The target is a Min27-like integrase DNA-binding domain-containing protein from Hydrogenophaga sp. Root209: MAKVVTRKETGKLVIDFTYKGIRCREQTALEDSPKNRKLVQSVVDRLVQEMRKGSLNRPAFRGGLLV
The binder is a minibinder of 82 residues, and its starting sequence is: MSKNRKRYYVIIFAPGRELEFGVEASADEKKARKEIKRKAKRVAREFFGPGKVYVAISASDYKDPDDYESMKFLDKIFLEVN

A model of the two together, with the target as the first chain:
């Protein structure tokens, strides 16, 4: 489970997700806008696929998680 | 959660990355720091692979993931992840 939310204090997007029973958030540098939500959503979709594979610690994915 | 357990808030800082999560650990803060260090090392390996990270630990009721204002800073730990 993963979703894109906005941190009220900064107005910036956060990826809110659960991996192996741990509720996690990854902070992005992107302000909340329709364009940036689409960009971050594509990162979220890739994150979900990599979590299902159990491959988050692979070099290619680690380089691709940041927006 | 047992009466001897508390929730803590953890932030892992890596180059260009900032990962945040809650963790349940001992209410005894010395024991909690050890448990959280081990868990944070495992989480960092999963997300960032080998390398160095900084870990900030706060006491928190992680029931509301959006309530960061009530957190009490406890410790900052430098970790080498293999």
């Amino acid at each position: 489970m993963a979703k894109v939310v906005t941190r009220k204090e900064t107005g910036k997007l956060v990826i809110d997700f659960t991996y192996k029973g741990i509720r996690c958030r990854e902070q992005t540098a992107l302000e909340d806008s329709p364009k940036n939500r689409k960009l971050v959503q594509s990162v979220v979709d890739r994150l979900v696929q990599e979590m299902r594979k159990g491959s988050l610690n692979r070099p290619a994915f680690r380089g691709g998680l940041l927006v | 959660m047992s009466k001897n357990r508390k929730r803590y808030y953890v932030i892992i800082f890596a180059p260009g990355r900032e990962l945040e999560f809650g963790v349940e650990a001992s209410a005894d803060e010395k024991k909690a720091r050890k448990e959280i260090k081990r868990k944070a090392k495992r989480v960092a390996r999963e997300f960032f692979g080998p390398g160095k990270v900084y870990v900030a630990i706060s006491a928190s009721d992680y029931k509301d993931p959006d309530d960061y204002e009530s957190m009490k800073f406890l410790d900052k730990i430098f970790l080498e992840v293999n």

Every structure and every binding effect described here is a computer prediction; none has been measured in a laboratory.

What does the binder face? The target offers a strand surface that mixes greasy and charged side chains. Phe17, Tyr19, Ile22 and Cys24 give it hydrophobic ground, Arg7, Lys20, Arg23 and Arg25 make it strongly positive, and Glu26 adds a negative spot. Nearby loops contribute Leu56, Asn57, Leu65 and Leu66.

How does the starting binder sit there? Its second strand runs along the target's Ile22–Gln27 stretch, sharing backbone hydrogen bonds. Binder Arg17 pairs with Glu26, Glu20 pairs with Arg7, Leu19 covers Phe17, and Phe21 covers Ile22 and Cys24. From the first helix, Glu46 reaches Tyr19 and Lys20, while Phe47 rests among Phe17, Tyr19, Cys24 and Leu56. A loop brings Tyr62 and Pro65 to Arg25. Each trial makes three swaps at once in the incumbent, the best design so far, so the three share any credit or blame.

What happens when the second strand takes R17S and L19F, and the first helix takes F48Y?

Predicted affinity is far lower, and the incumbent stays. Arg17 had paired with Glu26 and Leu19 had covered Phe17; Phe48 had no steady contact. The model finds no clear placement for the new trio, so its contacts can't be read. A likely cost is the loss of Arg17's positive charge opposite Glu26.

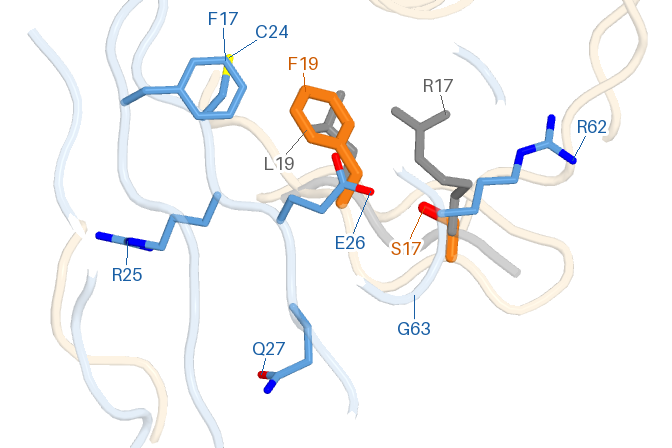
R17S and L19F near the target's Phe17, Arg25 and Glu26, with old side chains gray, new ones orange and target residues blue. The close-ups each come from a single predicted structure, whose polar contacts are dashed; the discussion ignores those that don't recur across predictions.

What if the middle of the strand takes E20K, the helix F48K, and the loop Y68F?

The combination is predicted to be severely damaging, so the incumbent is kept. Glu20 had paired with Arg7 and shared backbone hydrogen bonds with Arg25, whereas Tyr68 only grazed Arg7. Again no dependable placement emerges. Lysine at 20 probably repels the arginines that glutamate attracted.

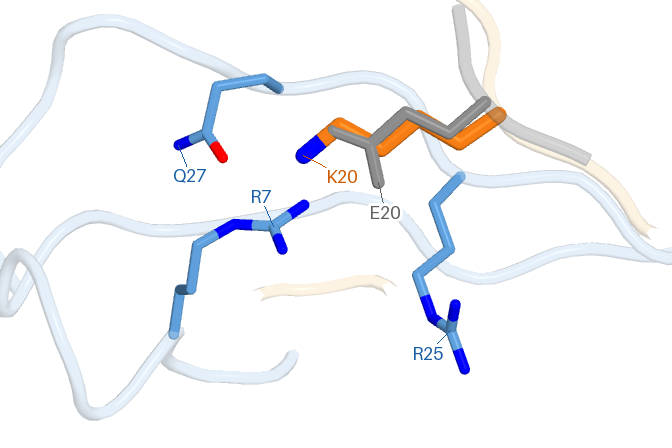
E20K, with the variant laid onto the earlier design's pose, beside the target's Arg7, Arg25 and Gln27.

Does the binder gain or lose from E18Q on the second strand, A56I on the third and D75E on the fourth?

It gains: the trio outperforms the incumbent in silico and replaces it. Gln18 keeps both the backbone pairing and the packing that Glu18 had with Gln27. Residues 56 and 75 touch nothing before or after, while binder Asp66 picks up a salt bridge with Arg25. A neutral amide may suit Gln27 better than a charged acid, though the trial can't isolate that effect.

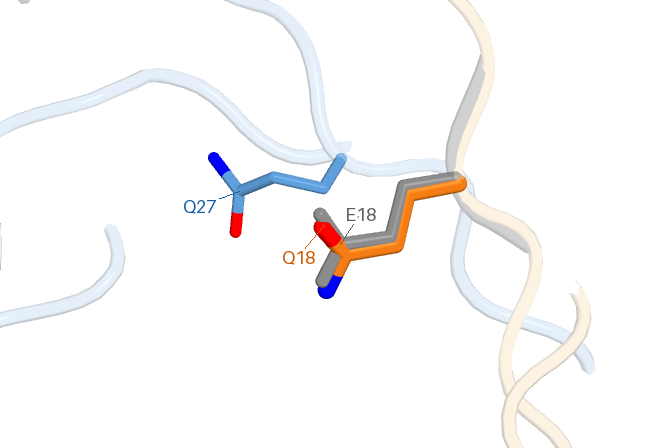
E18Q beside the target's Gln27.

How does the new incumbent respond to L19P and E20D on the second strand, with E46T on the helix?

Badly: predicted affinity is far lower, and none of the swaps is carried forward. The old residues covered Phe17, paired with Arg7 and paired with Lys20, respectively. The variant has no reliable placement to compare. Proline fits poorly within a strand, which may be part of the trouble.

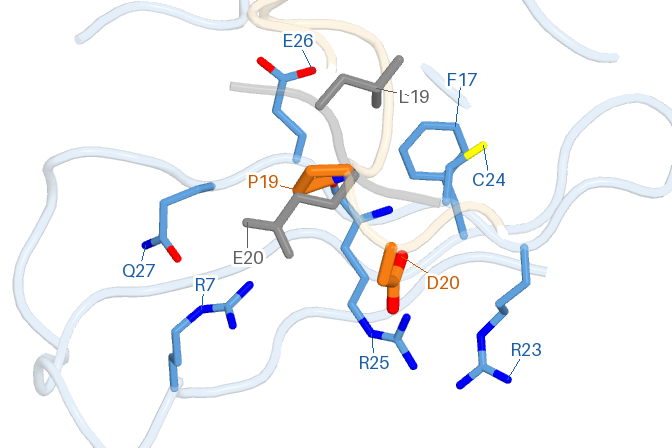
L19P and E20D, with the variant laid onto the earlier design's pose, near the target's Arg7, Phe17 and Arg25.

Can the helix accept E46Y and F48I, with G49V in the loop just after it?

Yes, the set is predicted to be harmless, but it brings no gain, so the incumbent remains. Tyr46 gives up the salt bridge with Lys20 and lies against Tyr19 and Lys20 instead. Ile48 makes no steady contact, and Val49 only brushes Ala60 and Arg62. The tyrosine's broad ring plausibly makes up for the missing charge.

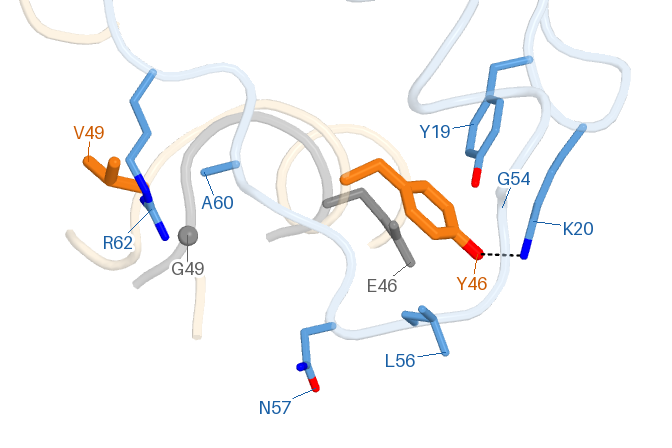
E46Y and G49V near the target's Tyr19, Lys20 and Asn57.

What follows from G16D before the second strand, L19A within it and F47L on the helix?

A large predicted loss, and the incumbent stands. The binder shifts. Asp16 gains backbone pairing with Gln27, but Ala19 loses its cover of Phe17, and Leu47 now meets Ile22 rather than Phe17, Tyr19 and Leu56. Gln18 moves from Gln27 to Arg25, and Glu20 loses its salt bridge with Arg7. The smaller side chains probably fill the greasy surface less well.

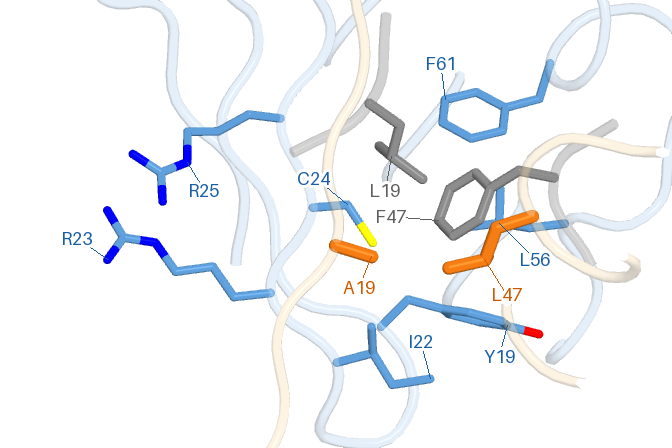
L19A and F47L near the target's Tyr19, Ile22, Cys24 and Leu56.

Suppose E46Y and F48I return, this time joined by E20Q on the strand?

The trio underperforms in silico, by a plain margin, and is dropped. Gln20 still hydrogen-bonds to Arg7 and keeps its backbone link to Arg25, but the salt bridge is gone. So is the one between Asp66 and Arg25. Tyr46 again packs on Tyr19 and Lys20. As the same two helix swaps were harmless alongside G49V, suspicion falls on E20Q: a neutral amide likely holds an arginine less firmly than an acid does.

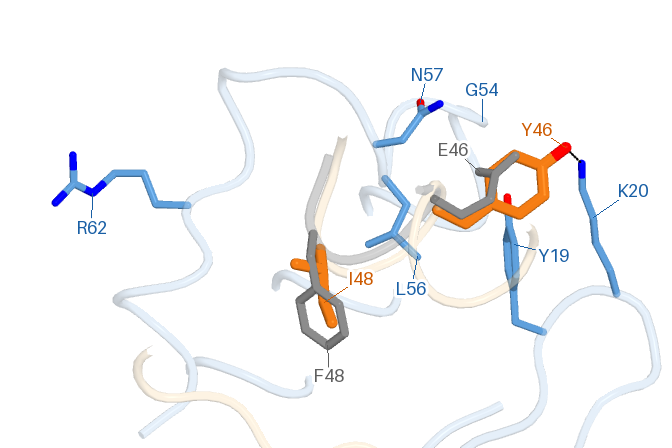
E46Y and F48I near the target's Tyr19, Lys20, Leu56 and Asn57.

What does the incumbent make of F13L on the first strand, G22D at the end of the second and R42E on the helix?

The change is predicted to be advantageous, and all three swaps are carried forward. Gly22 only grazed Arg23, whereas Asp22 forms a salt bridge with Arg25. Asp66 gives up its own bridge to that arginine. Residues 13 and 42 have no steady target contact. An added negative charge near the target's arginines is a reasonable explanation, though not an isolated one.

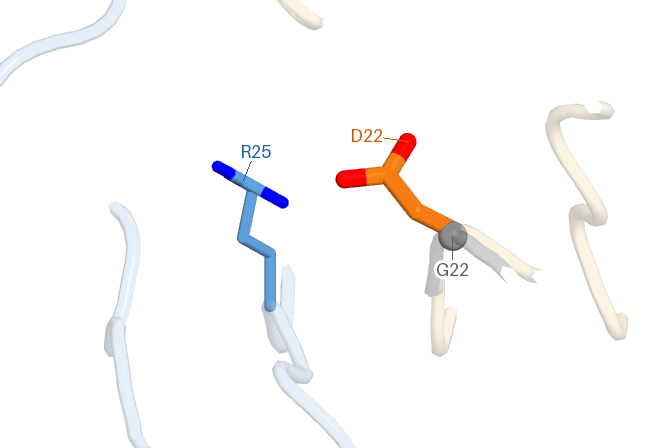
G22D beside the target's Arg25.

And G16A in the loop before the second strand, with S58Y on the third strand and I77F on the fourth?

Predicted affinity is higher again, and this version becomes the incumbent. Ala16 merely brushes Leu66, and residues 58 and 77 stay clear of the target. The gains lie elsewhere: Asp22 shares backbone hydrogen bonds with Arg23, and the backbones of Pro65 and Asp66 now bond to Arg7. The contacts don't show which swap brings this about.

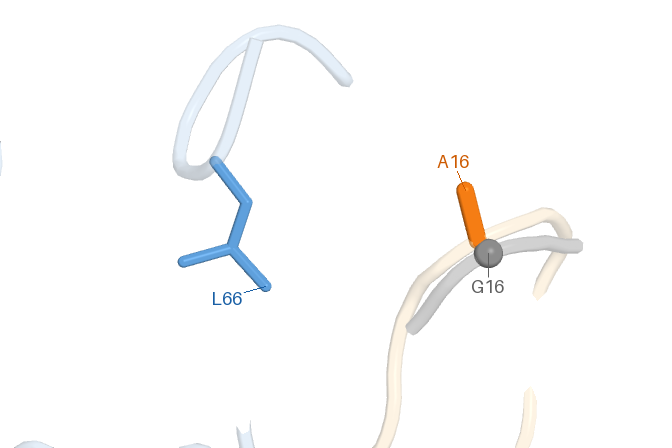
G16A beside the target's Leu66.

Would Q18N and E20M on the second strand, plus D66E in the loop, suit the same surface?

They are predicted to be strongly harmful together, so the incumbent is unchanged. Gln18 had bonded to Glu26 and Gln27, Glu20 had paired with Arg7, and Asp66 had packed against Arg7 while bonding to it through its backbone. The replacements have no trustworthy placement. Methionine cannot supply the charge that Glu20 offers Arg7, a likely contributor.

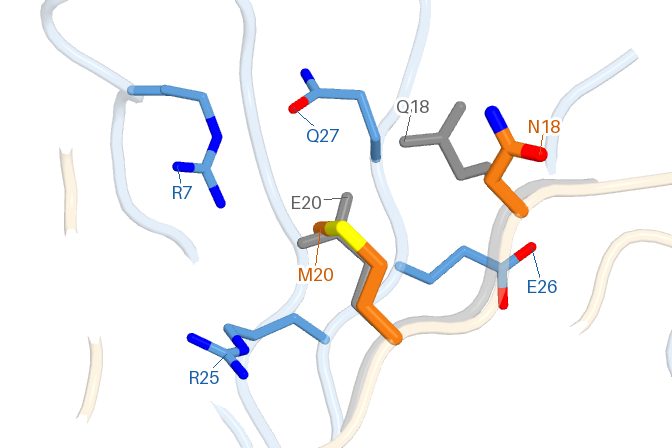
Q18N and E20M near the target's Arg7, Glu26 and Gln27.

What if Y9F goes into the first strand, D22S into the second and K39E into the helix?

Predicted affinity falls a long way, and the swaps are rejected. Ser22 loses the backbone pairing with Arg23, Glu39 only skims the Ile22 that Lys39 covered, and Phe9 loses Tyr9's light touch on Arg7 and Arg25. Asp66 gains salt bridges with both arginines, yet its backbone bond to Arg7 disappears, as does Pro65's. Removing Asp22's negative charge near the arginines may hurt, but the blame is shared.

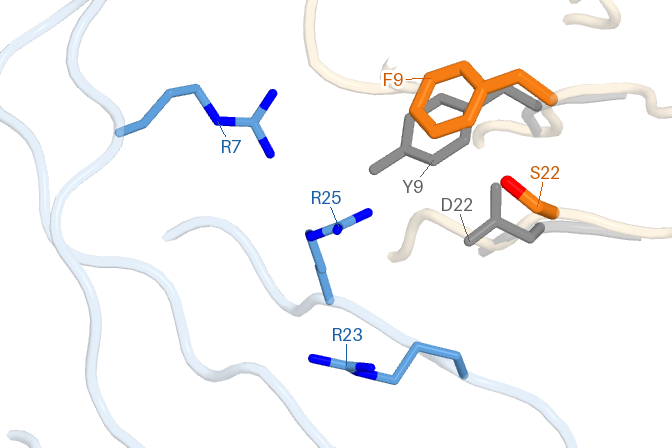
Y9F and D22S near the target's Arg7, Arg23 and Arg25.

Can the contact region go greasier, with A16I in the loop and E46I and F48V on the helix?

Not according to the model: the trio falls far behind in silico, and the incumbent holds. Ile46 still packs on Tyr19 and Lys20, but Glu46's hydrogen bond to Tyr19, salt bridge with Lys20 and backbone pairing with Asn57 all vanish. Ile16 and Val48 make only glancing contact. Isoleucine offers neither glutamate's charge nor tyrosine's ring, a plausible drawback at 46.

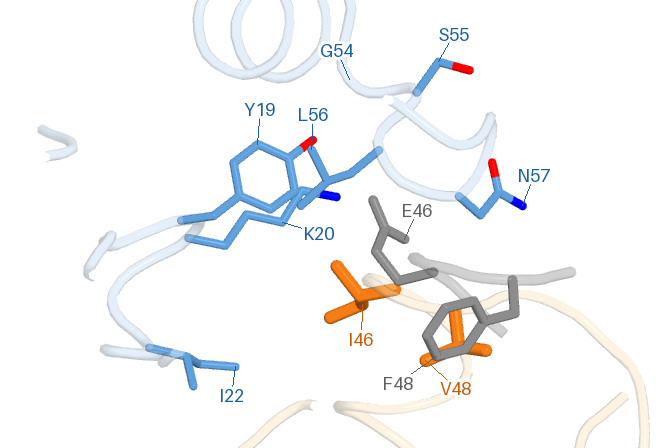
E46I and F48V near the target's Tyr19, Lys20, Leu56 and Asn57.

How do R17M, Q18M and D22Y, all on the second strand, compare?

They are predicted to be tolerated, level with the incumbent, which therefore stays. The binder adopts a different pose. Met17 trades the salt bridge with Glu26 for packing on Phe17, Cys24, Arg25, Glu26 and Phe61. Met18 pairs with Arg25 instead of Gln27, and Tyr22 has no steady contact. Methionine's long, greasy side chain may offset the lost polar links, but only in this altered arrangement.

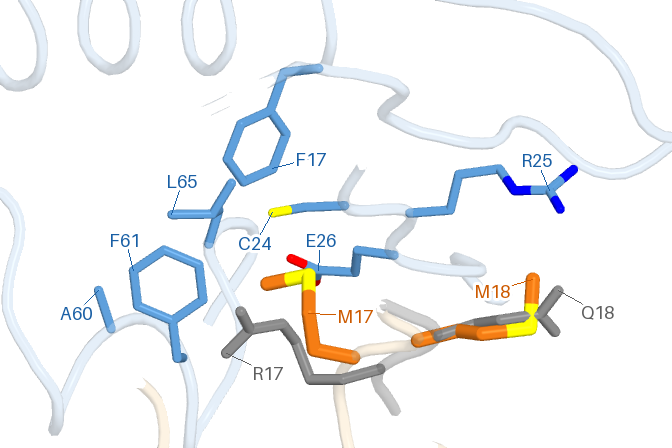
R17M and Q18M, with the old binder laid onto the new pose, near the target's Phe17, Arg25, Glu26 and Phe61.

What do F21L on the strand, F47L on the helix and P65I in the loop do?

Together they are predicted to be highly damaging, and the incumbent is retained. Surprisingly, both leucines keep the listed partners of the phenylalanines they replace. Ile65, however, loses Pro65's packing on Arg25 and backbone bond to Arg7, and the pose shifts. New salt bridges from Asp64 to Arg23 and Asp66 to Arg25 don't rescue it. Leucine's lack of an aromatic ring may matter, but the contacts can't settle the cause.

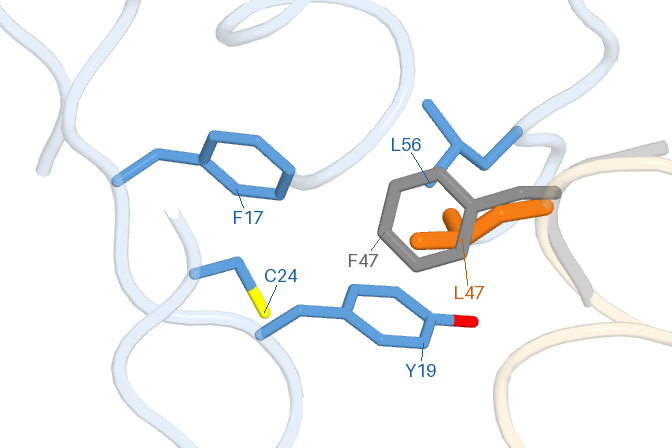
F47L near the target's Phe17, Tyr19, Cys24 and Leu56.

Is there room for R17G on the strand, E46R on the helix and P65E in the loop?

The prediction is a steep drop in affinity, so nothing changes in the incumbent. The old residues paired with Glu26, held Tyr19, Lys20 and Asn57, and contacted Arg7 and Arg25. No clear placement replaces those contacts. Arginine at 46 would probably repel Lys20, which glutamate attracts.

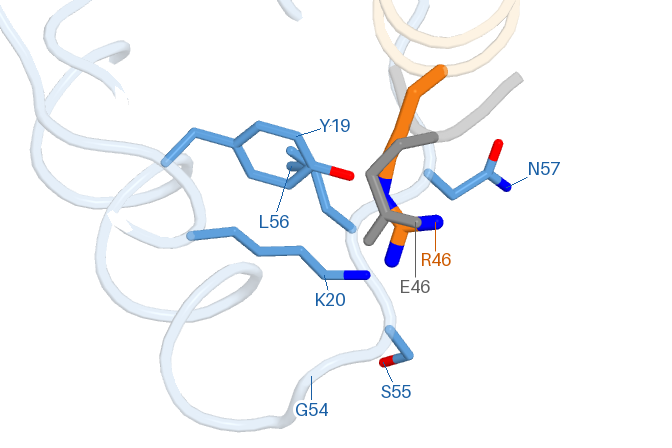
E46R near the target's Tyr19, Lys20, Leu56 and Asn57.

What becomes of the incumbent with D22F on the strand, F47S on the helix and D67Y in the loop?

It is far better off without them, by the model's estimate, and stays as it is. Phe22 keeps the backbone pairing with Arg23 and adds packing on Arg23 and Arg25. Tyr67 leaves Glu9, where Asp67 sat close to a like charge, and packs on Arg7. But Ser47 barely meets Leu56 and Asn57, losing Phe47's hold on Phe17 and Tyr19. A small polar serine likely leaves that greasy patch poorly covered.

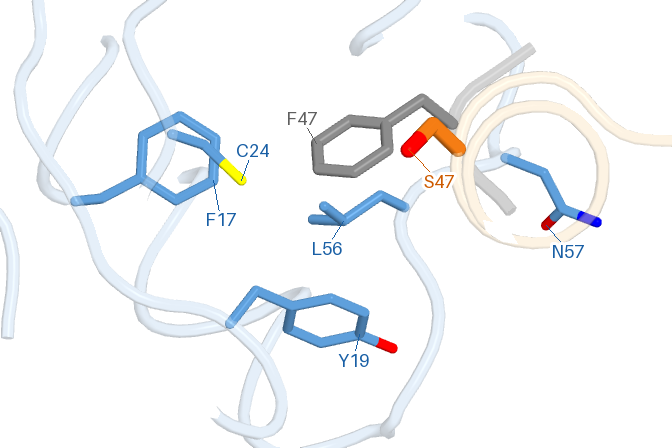
F47S near the target's Phe17, Tyr19, Cys24 and Leu56.

Which design leads overall? It is the incumbent set by G16A, S58Y and I77F, which also carries E18Q, A56I, D75E, F13L, G22D and R42E. Its predicted affinity is far higher than the starting design's, and its modelled interface is well defined: MSKNRKRYYVIILAPARQLEFDVEASADEKKARKEIKRKAKEVAREFFGPGKVYVIIYASDYKDPDDYESMKFLEKFFLEVN

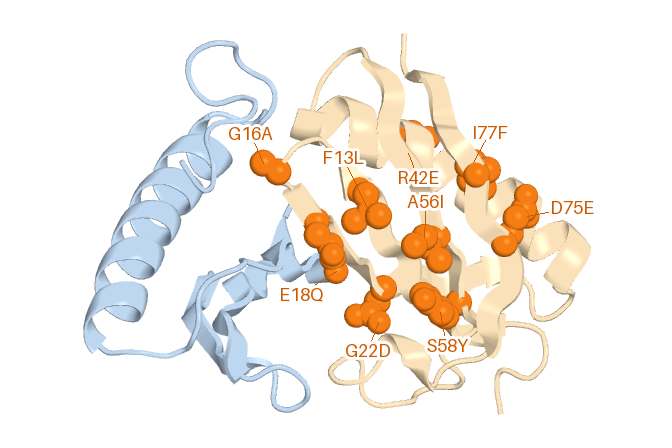
The whole final complex, with the target pale blue, the binder pale orange and the side chains that differ from the start shown as orange spheres.

What, then, does this target want from a binder? The predictions favor a second strand that pairs with Ile22–Gln27 and alternates its chemistry. Position 20 wants glutamate facing Arg7: lysine, aspartate, glutamine and methionine all appear in losing trios. Position 19 favors leucine over Phe17, with phenylalanine, proline and alanine all in losing sets. Arginine at 17 suits Glu26, and glutamine at 18 suits Gln27; methionine at both is tolerated only with a changed pose. Aspartate at 22 fits the arginine-rich edge, though its benefit is never isolated.

On the helix, the predictions favor phenylalanine at 47 for the greasy patch and glutamate at 46 for Tyr19 and Lys20, with tyrosine a possible substitute at 46. In the loop, proline at 65 and aspartate at 66 look worth keeping near Arg7 and Arg25.

What is best avoided? Positive charge at 20 or 46, a small side chain at 47, and proline in the pairing strand all look risky. Since every trial combines swaps, these are leanings, not proofs. Several swaps in the winning trios never touch the target, so the contacts alone don't account for all of the predicted gain.